# Shaping a nanobody against a Muribaculaceae nitroreductase family protein

A phenylalanine on a β-strand, offering a binder both its aromatic ring and its backbone, marked this site on a nitroreductase family protein from Muribaculaceae. The binder was a nanobody, numbered here sequentially along its chain, as is the target.

Target sequence: MSLGSKKRRPFTELFYDRDFEHPLSPKNRFGLALEMMRLAPSSTNSQPWRAVVADDTVHFYYKPLSKSSVLDCGIGICHFHETEKYQSHNGKFFKATCPPVSHESWKYLYSYKSNS

Starting nanobody: QVQLVESGGGSVQAGGSLRLSCAASGNLDVIVVFGWFRQAPGKEREGVAALALIFGSTYYADSVKGRFTVSLDNAKNTVYLQMNSLKPEDTALYYCAASPWFDSTGVLNESEYDYWGQGTQVTVSA

Computed backbone of the complex, before any changes:
Amino acid sequence: MSLGSKKRRPFTELFYDRDFEHPLSPKNRFGLALEMMRLAPSSTNSQPWRAVVADDTVHFYYKPLSKSSVLDCGIGICHFHETEKYQSHNGKFFKATCPPVSHESWKYLYSYKSNS
Amino acid sequence: QVQLVESGGGSVQAGGSLRLSCAASGNLDVIVVFGWFRQAPGKEREGVAALALIFGSTYYADSVKGRFTVSLDNAKNTVYLQMNSLKPEDTALYYCAASPWFDSTGVLNESEYDYWGQGTQVTVSA
């Protein structure tokens, strides 16, 4: 049993292209912002953030590992957002009424649509 | 569709405090930001404070920083604006607003908000 693992999950385990069956390339237009999300701190290093990229939109999910997972995911999204702003990339957050891509256990949280 | 109803306005002397309430109802599942705006007679409506639900972050106009606090009671779906150390310049009609879209660079810009209350009057006498 590994509590508070120090190991960082690879980019392709966290981020996906169009659906949860296709890992996202780190060269994607959101690659740097998602990389900063991947490196964000989380409770016990749980790294609960997940994302699916569809065209100009990122759909954020969290793996519900503990009561803190939703907050940790929010911290990760903040790192993503600050990196988008650092690159002078603009966009808007919204919440779809249904998960844009279904997953049996990962919970949809927010989406980000780039303004181009 | 979202309905917003403000309350808690009134008259107070300079240095006093008021707490505004904004009761939200309807399809709140899609709302990601709440904002408070104000309009003094003869002036354009201006952003005062905002609460972005995604981060739990708050934003304030420079003129109210340190005096005003925005908060949310999730159980009551009610957004509050605590206004302390009130000045005559704070006299205005105060509006609650909500949006299904959040852009941090425009969070105090009225054009970013889709839903609006009818407003509650705050009058601060010298």
């Amino acid at each position: 049993m590994s509590l508070g693992s120090k190991k960082r999950r690879p980019f392709t385990e966290l981020f996906y292209d169009r659906d949860f069956e296709h890992p996202l390339s780190p060269k994607n237009r959101f690659g740097l912002a998602l990389e900063m999300m991947r490196l964000a701190p989380s409770s016990t290093n749980s790294q609960p953030w997940r994302a699916v990229v569809a065209d100009d939109t990122v759909h954020f999910y969290y793996k519900p590992l503990s009561k803190s997972s939703v907050l940790d995911c929010g911290i990760g999204i903040c790192h993503f957002h600050e990196t988008e702003k650092y690159q002078s990339h603009n966009g808007k957050f919204f919440k779809a009424t249904c998960p844009p891509v279904s997953h049996e256990s990962w919970k949809y949280l927010y989406s980000y649509k780039s303004n181009s | 569709q979202v309905q917003l109803v403000e309350s808690g306005g009134g008259s107070v002397q300079a240095g006093g405090s008021l707490r505004l309430s904004c009761a939200a109802s309807g399809n709140l599942d899609v709302i990601v930001v709440f904002g408070w705006f104000r309009q003094a007679p003869g002036k354009e409506r201006e952003g005062v404070a905002a609460l972005a639900l995604i981060f739990g972050s708050t934003y304030y106009a420079d003129s109210v920083k340190g005096r005003f606090t925005v908060s949310l009671d999730n159980a009551k779906n009610t957004v509050y604006l605590q206004m302390n150390s009130l000045k005559p310049e704070d006299t205005a009609l105060y509006y609650c607003a909500a949006s299904p879209w959040f852009d941090s660079t425009g969070v105090l810009n009225e054009s970013e908000y889709d839903y609006w209350g009818q407003g509650t009057q705050v009058t601060v006498s010298a």

That phenylalanine was the target's F93. The nanobody's I54 and F55, in CDR2, and F102, in CDR3, all rested against it, and F55 also reached the target's helix at I77, C78 and H81. In CDR1, V32 lay against the target's F94 and Y110, while W101, D103 and E112 of CDR3 gathered around the target's K92.

All structures and effects of sequence changes described here were computed, not measured. Each variant was made from, and compared with, the best design so far, called the parent.

## 1. F102->W

With F102->W in CDR3, the nanobody was predicted to bind worse. Tryptophan kept the phenylalanine's backbone hydrogen bond and packing with the target's F93, and also reached H81. The added contact brought no benefit, perhaps because the larger ring fitted less comfortably between strand and helix. F102 stayed.

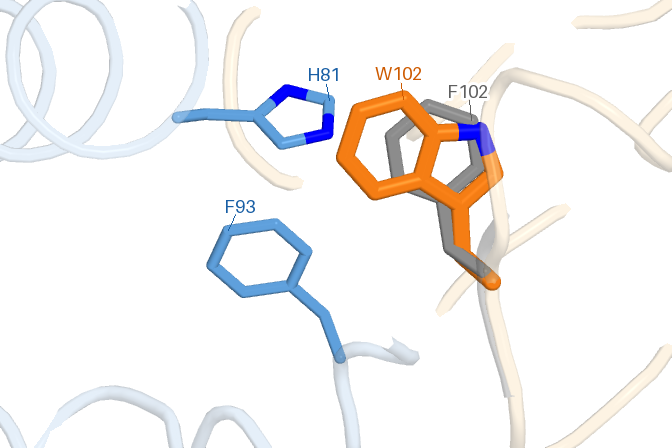
F102->W, with the old side chain in gray, the new one in orange and the target's H81 and F93 in blue. In every panel, a dashed line is a polar contact in that particular model; only those that persist from model to model count as bonds in the text.

## 2. P100->G

Predicted binding was essentially unchanged by P100->G in CDR3. Both residues only grazed the target's F93, F94 and K95. The rigidity of proline seemed dispensable, but the parent was kept.

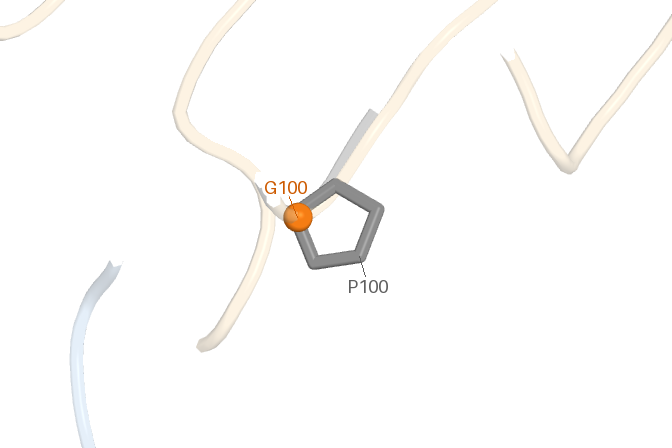
P100->G, with no target residue near enough to be drawn.

## 3. E112->S

The CDR3 swap E112->S was computed to be about neutral. The glutamate had formed a salt bridge with the target's K92, whereas serine made no lasting contact. That ion pair apparently contributed little, as is common when charges are exposed to water. The parent stood.

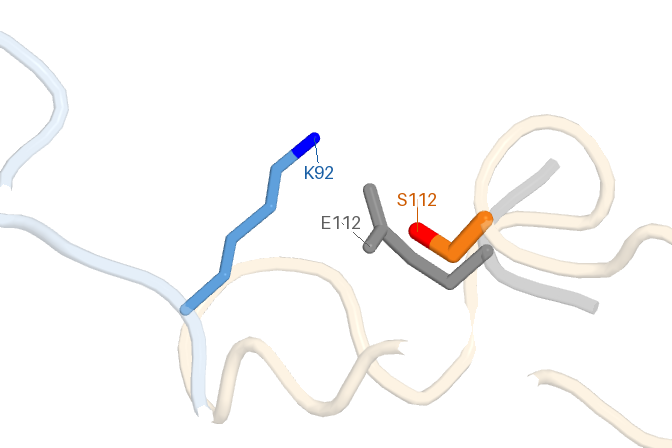
E112->S beside the target's K92.

## 4. S104->T

S104->T, also in CDR3, reduced predicted binding. Serine had only brushed the target's H81 and K85; threonine settled against H81, and the nanobody's I54 gained contact with the target's I77. These gains did not explain the loss, though a β-branched residue may have suited the loop poorly. The swap was dropped.

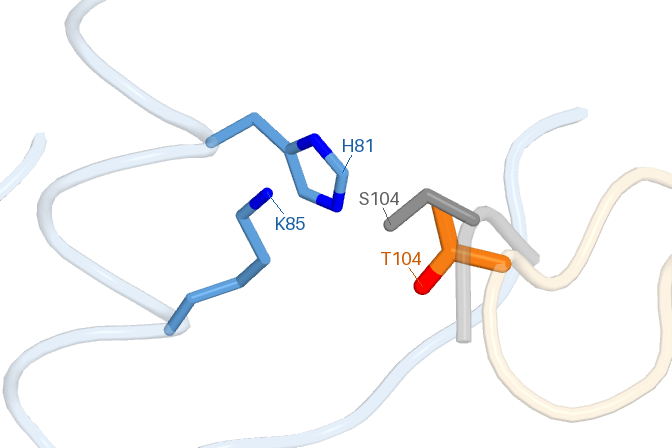
S104->T near the target's H81 and K85.

## 5. A52->S

The variant carrying A52->S in CDR2 was predicted to bind far worse. Neither residue touched the target consistently, so contacts offered no explanation. Possibly the hydroxyl disturbed the loop that presented I54 and F55. Alanine was retained.

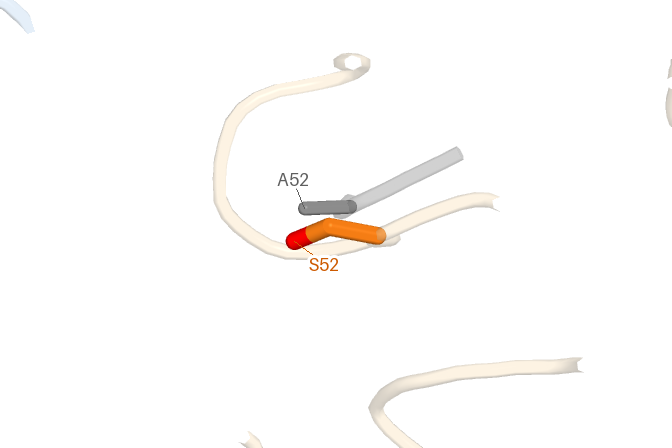
A52->S, with no target residue close enough to be shown.

## 6. S104->E

S104->E improved predicted binding. Where serine had scarcely reached the target's helix, glutamate lay against H81 and formed a salt bridge with K85. Since threonine had also met H81 without benefit, the negative charge was the likelier source of the gain. This variant became the parent.

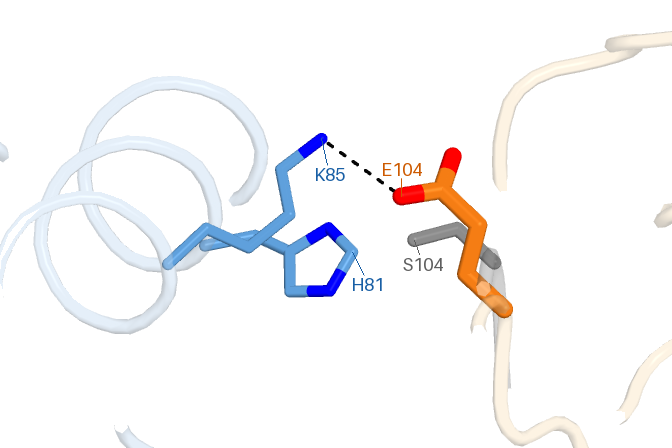
S104->E with the target's H81 and K85.

## 7. P100->N and W101->E

Together, the CDR3 swaps P100->N and W101->E were computed to be favorable. Asparagine, like proline, stayed at the fringe of the target's F93, F94 and K95. Tryptophan had leaned on the target's K92 and F94; glutamate gave up F94 but kept its packing on K92 and added a salt bridge to it. Charge pairing was a plausible cause, but neither swap was tested alone. Both were carried forward.

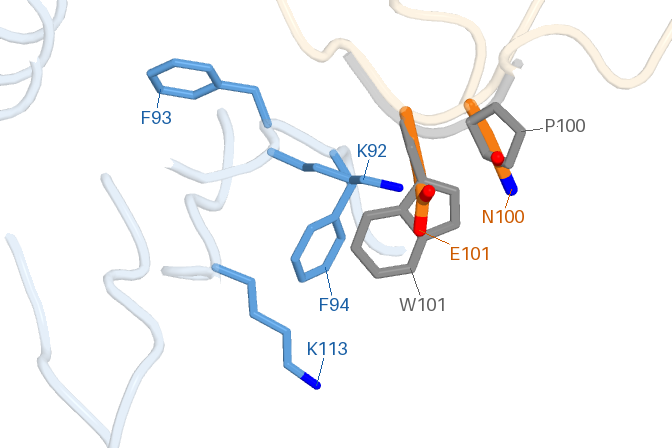
P100->N and W101->E, with the target's K92, F93, F94 and K113.

## 8. F55->L

After F55->L in CDR2, predicted binding was reduced. The phenylalanine had spanned the target's I77, C78, H81 and F93, whereas leucine held only F93. A broad ring was probably needed to cover helix and strand at once, and F55 was kept.

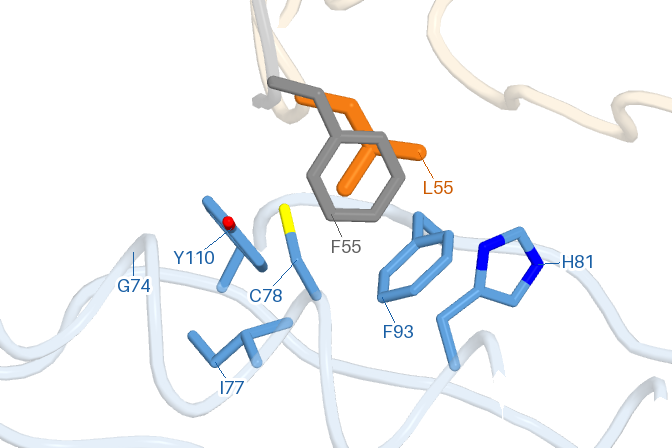
F55->L among the target's G74, I77, C78, H81, F93 and Y110.

## 9. N100->L

The N100->L variant was predicted to bind better. Leucine was as marginal to the target's F93, F94 and K95 as asparagine had been, but the nanobody's V32 now packed against K95. The effect may have been indirect, with a larger hydrophobic side chain helping the loops to settle. This variant became the parent.

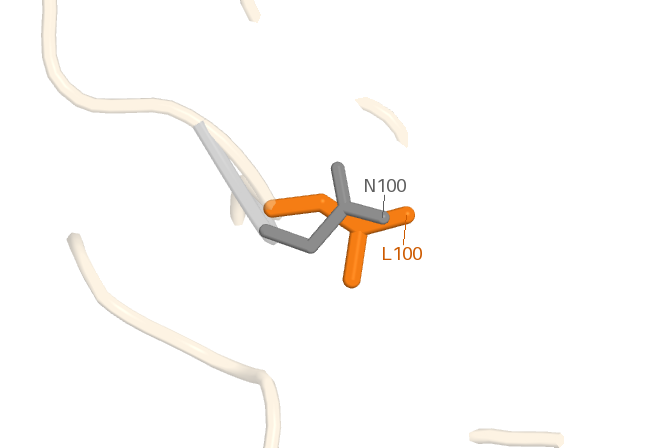
N100->L, with no target residue within drawing range.

## 10. T105->P

T105->P in CDR3 left predicted binding about the same. Threonine and proline each made only glancing contact with the target's N90. The loop evidently tolerated a stiffer backbone here, and the parent was unchanged.

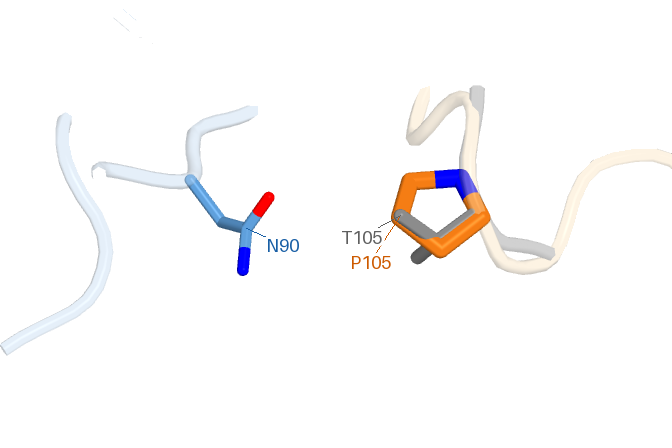
T105->P next to the target's N90.

## 11. E104->K

The charge reversal E104->K was computed to be strongly unfavorable. Packing on the target's H81 and the salt bridge to K85 both disappeared, leaving a positive charge close to K85. The nanobody's V32 also lost the target's K95. Repulsion was the likely cause, in keeping with the earlier gain from glutamate, which was retained.

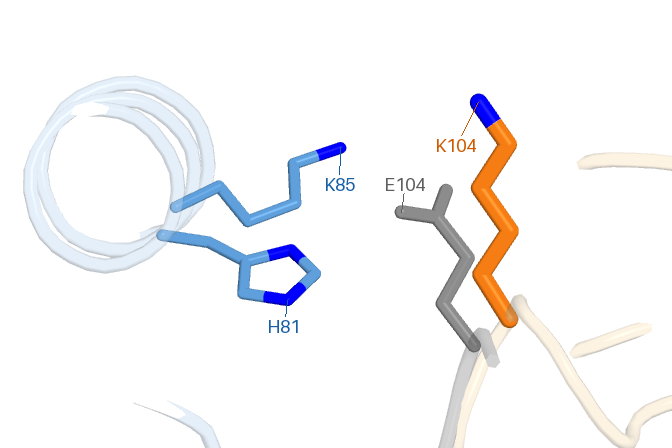
E104->K facing the target's H81 and K85.

## 12. I54->Q

Predicted binding fell sharply with I54->Q in CDR2. Isoleucine had packed against the target's F93 and Y110, with its backbone hydrogen-bonded to Y110. Glutamine kept only the packing on Y110, and the nanobody's V32 slipped from the target's K95. A flexible polar side chain seemed a poor match for this aromatic surface, so I54 stayed.

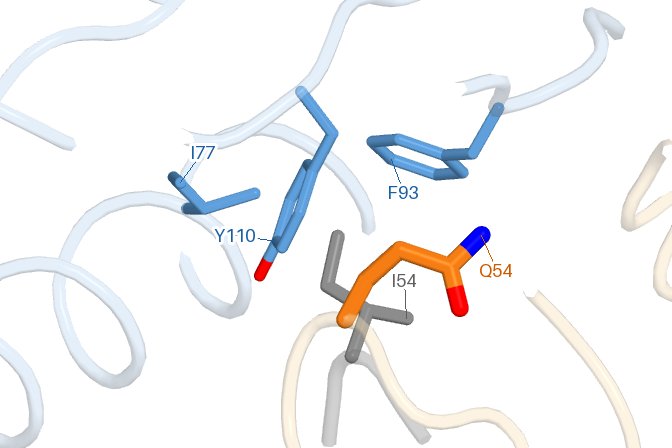
I54->Q with the target's I77, F93 and Y110.

## 13. F102->G

With F102->G, the nanobody was predicted to bind far worse. The phenylalanine had held the target's F93 through both backbone and ring, and without it the nanobody could not be placed reliably, so no new contacts could be read. Lost packing and a looser loop may both have contributed. The swap was discarded.

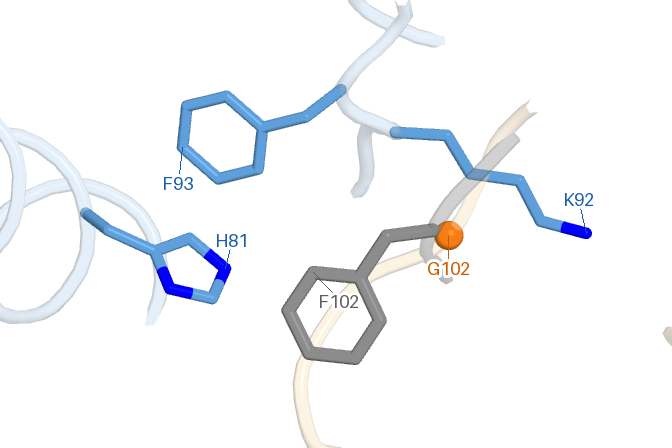
F102->G near the target's H81, K92 and F93.

## 14. D103->N

D103->N in CDR3 made no appreciable difference to predicted binding. Asparagine lay against the target's K92 just as aspartate had, suggesting that the charge at this position mattered little. The parent was kept.

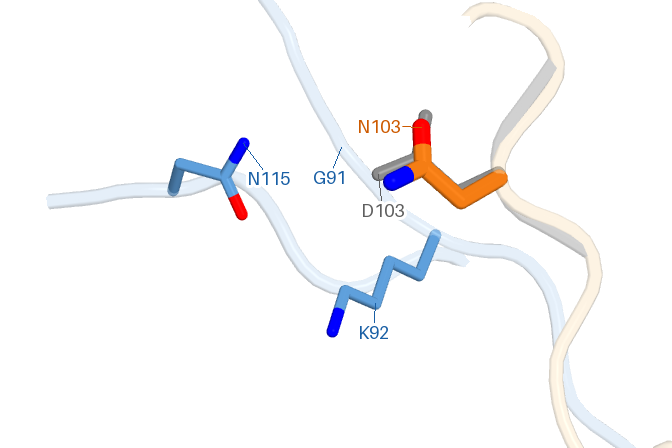
D103->N with the target's G91, K92 and N115.

## 15. V30->A

The CDR1 swap V30->A was computed to be roughly neutral. Valine had skimmed the target's K95 and T97, and alanine skimmed only K95. The nanobody's V32 also lost its packing on K95, so that contact alone probably did not explain the effects of earlier swaps. V30 remained.

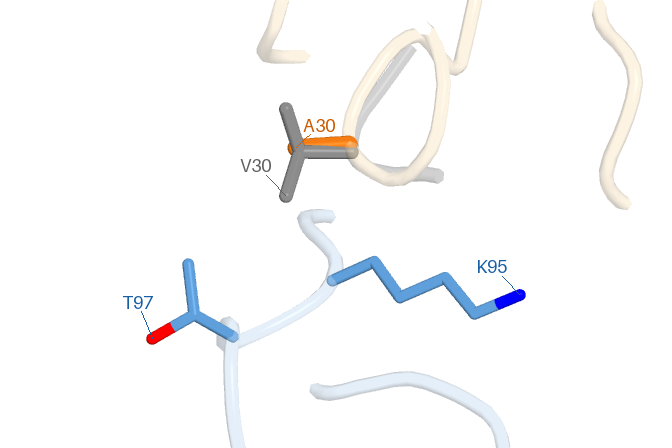
V30->A beside the target's K95 and T97.

## 16. V30->L and F102->A

Combining V30->L with F102->A greatly reduced predicted binding. Leucine pressed more closely than valine on the target's K95 and T97, and the nanobody's E104 gained packing on the target's K85. Alanine preserved the backbone hydrogen bond with the target's F93 but lost the side-chain packing. The glycine result made the missing ring the likelier cause, although the swaps were not separated. Neither was kept.

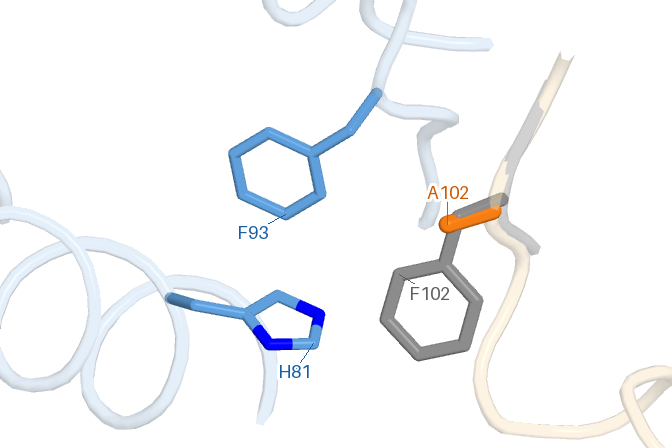
F102->A with the target's H81 and F93.

## 17. T105->N

Predicted binding was little changed by T105->N. Asparagine formed a hydrogen bond with the target's N90, which threonine had hardly reached. Such a bond may simply have replaced bonds to water, and the parent stood.

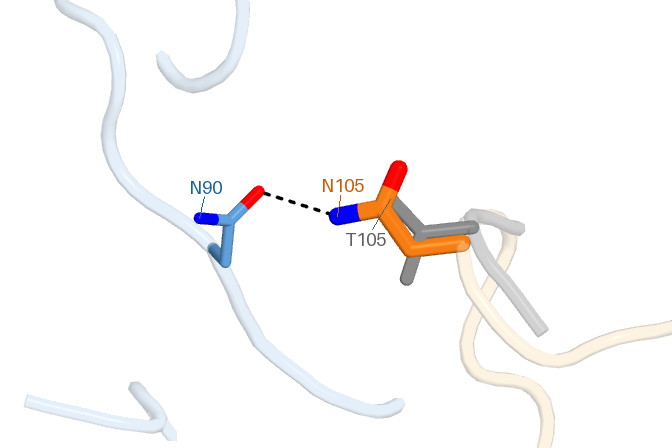
T105->N alongside the target's N90.

## 18. E112->Q

The E112->Q variant was predicted to bind about as well as the parent. Glutamine lost the salt bridge to the target's K92 and made no steady contact in its place. As with serine, the ion pair appeared expendable. E112 remained.

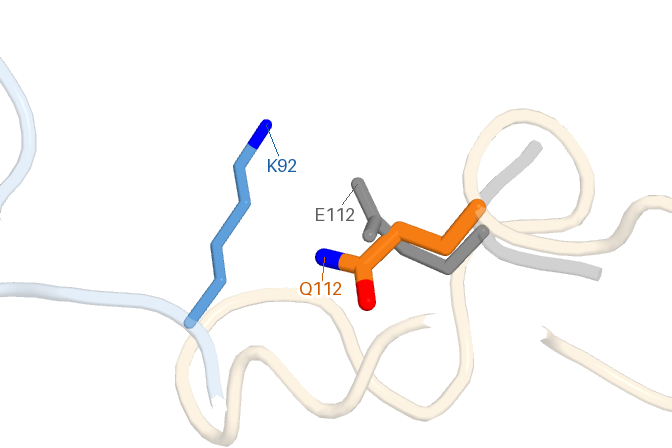
E112->Q near the target's K92.

## The final design and what the target favored

The best design was variant 9, which differed from the start by P100->L, W101->E and S104->E. It was predicted to bind far better than the starting nanobody, and its interface was modelled with confidence.

Final nanobody: QVQLVESGGGSVQAGGSLRLSCAASGNLDVIVVFGWFRQAPGKEREGVAALALIFGSTYYADSVKGRFTVSLDNAKNTVYLQMNSLKPEDTALYYCAASLEFDETGVLNESEYDYWGQGTQVTVSA

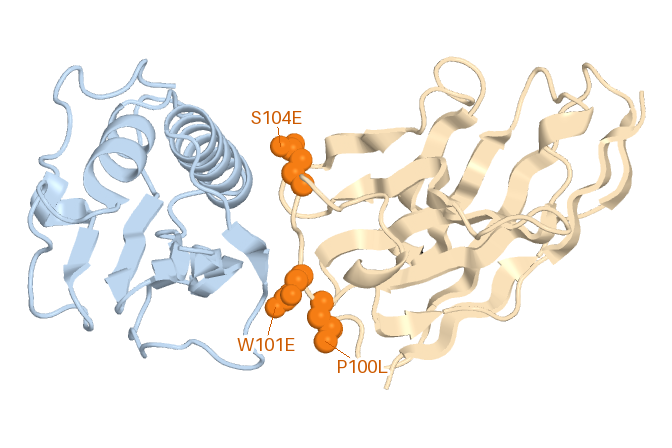
The final complex, with the target in pale blue, the nanobody in pale orange and the side chains that differ from the start as orange spheres.

The predictions favored a hydrophobic core around the target's F93. In the nanobody, this meant isoleucine at 54 against the target's F93 and Y110, phenylalanine at 55 reaching across to the helix, and phenylalanine at 102 supplying both ring packing and a backbone hydrogen bond. Away from direct packing, they preferred alanine to serine at 52 and leucine to asparagine at 100.

Around that core, they favored glutamate at nanobody position 104, facing the target's K85. Glutamate at 101, facing the target's K92, also belonged to the best design, though its own share was not isolated. Nanobody positions 30, 103, 105 and 112 tolerated the single swaps tried.

The predictions argued against lysine or threonine at 104, a polar residue at 54, a smaller side chain at 55, and either shrinking or enlarging the ring at 102. Added contacts helped only sometimes: what this target appeared to want was a well-fitted core, with negative charge placed against its K85 and possibly its K92.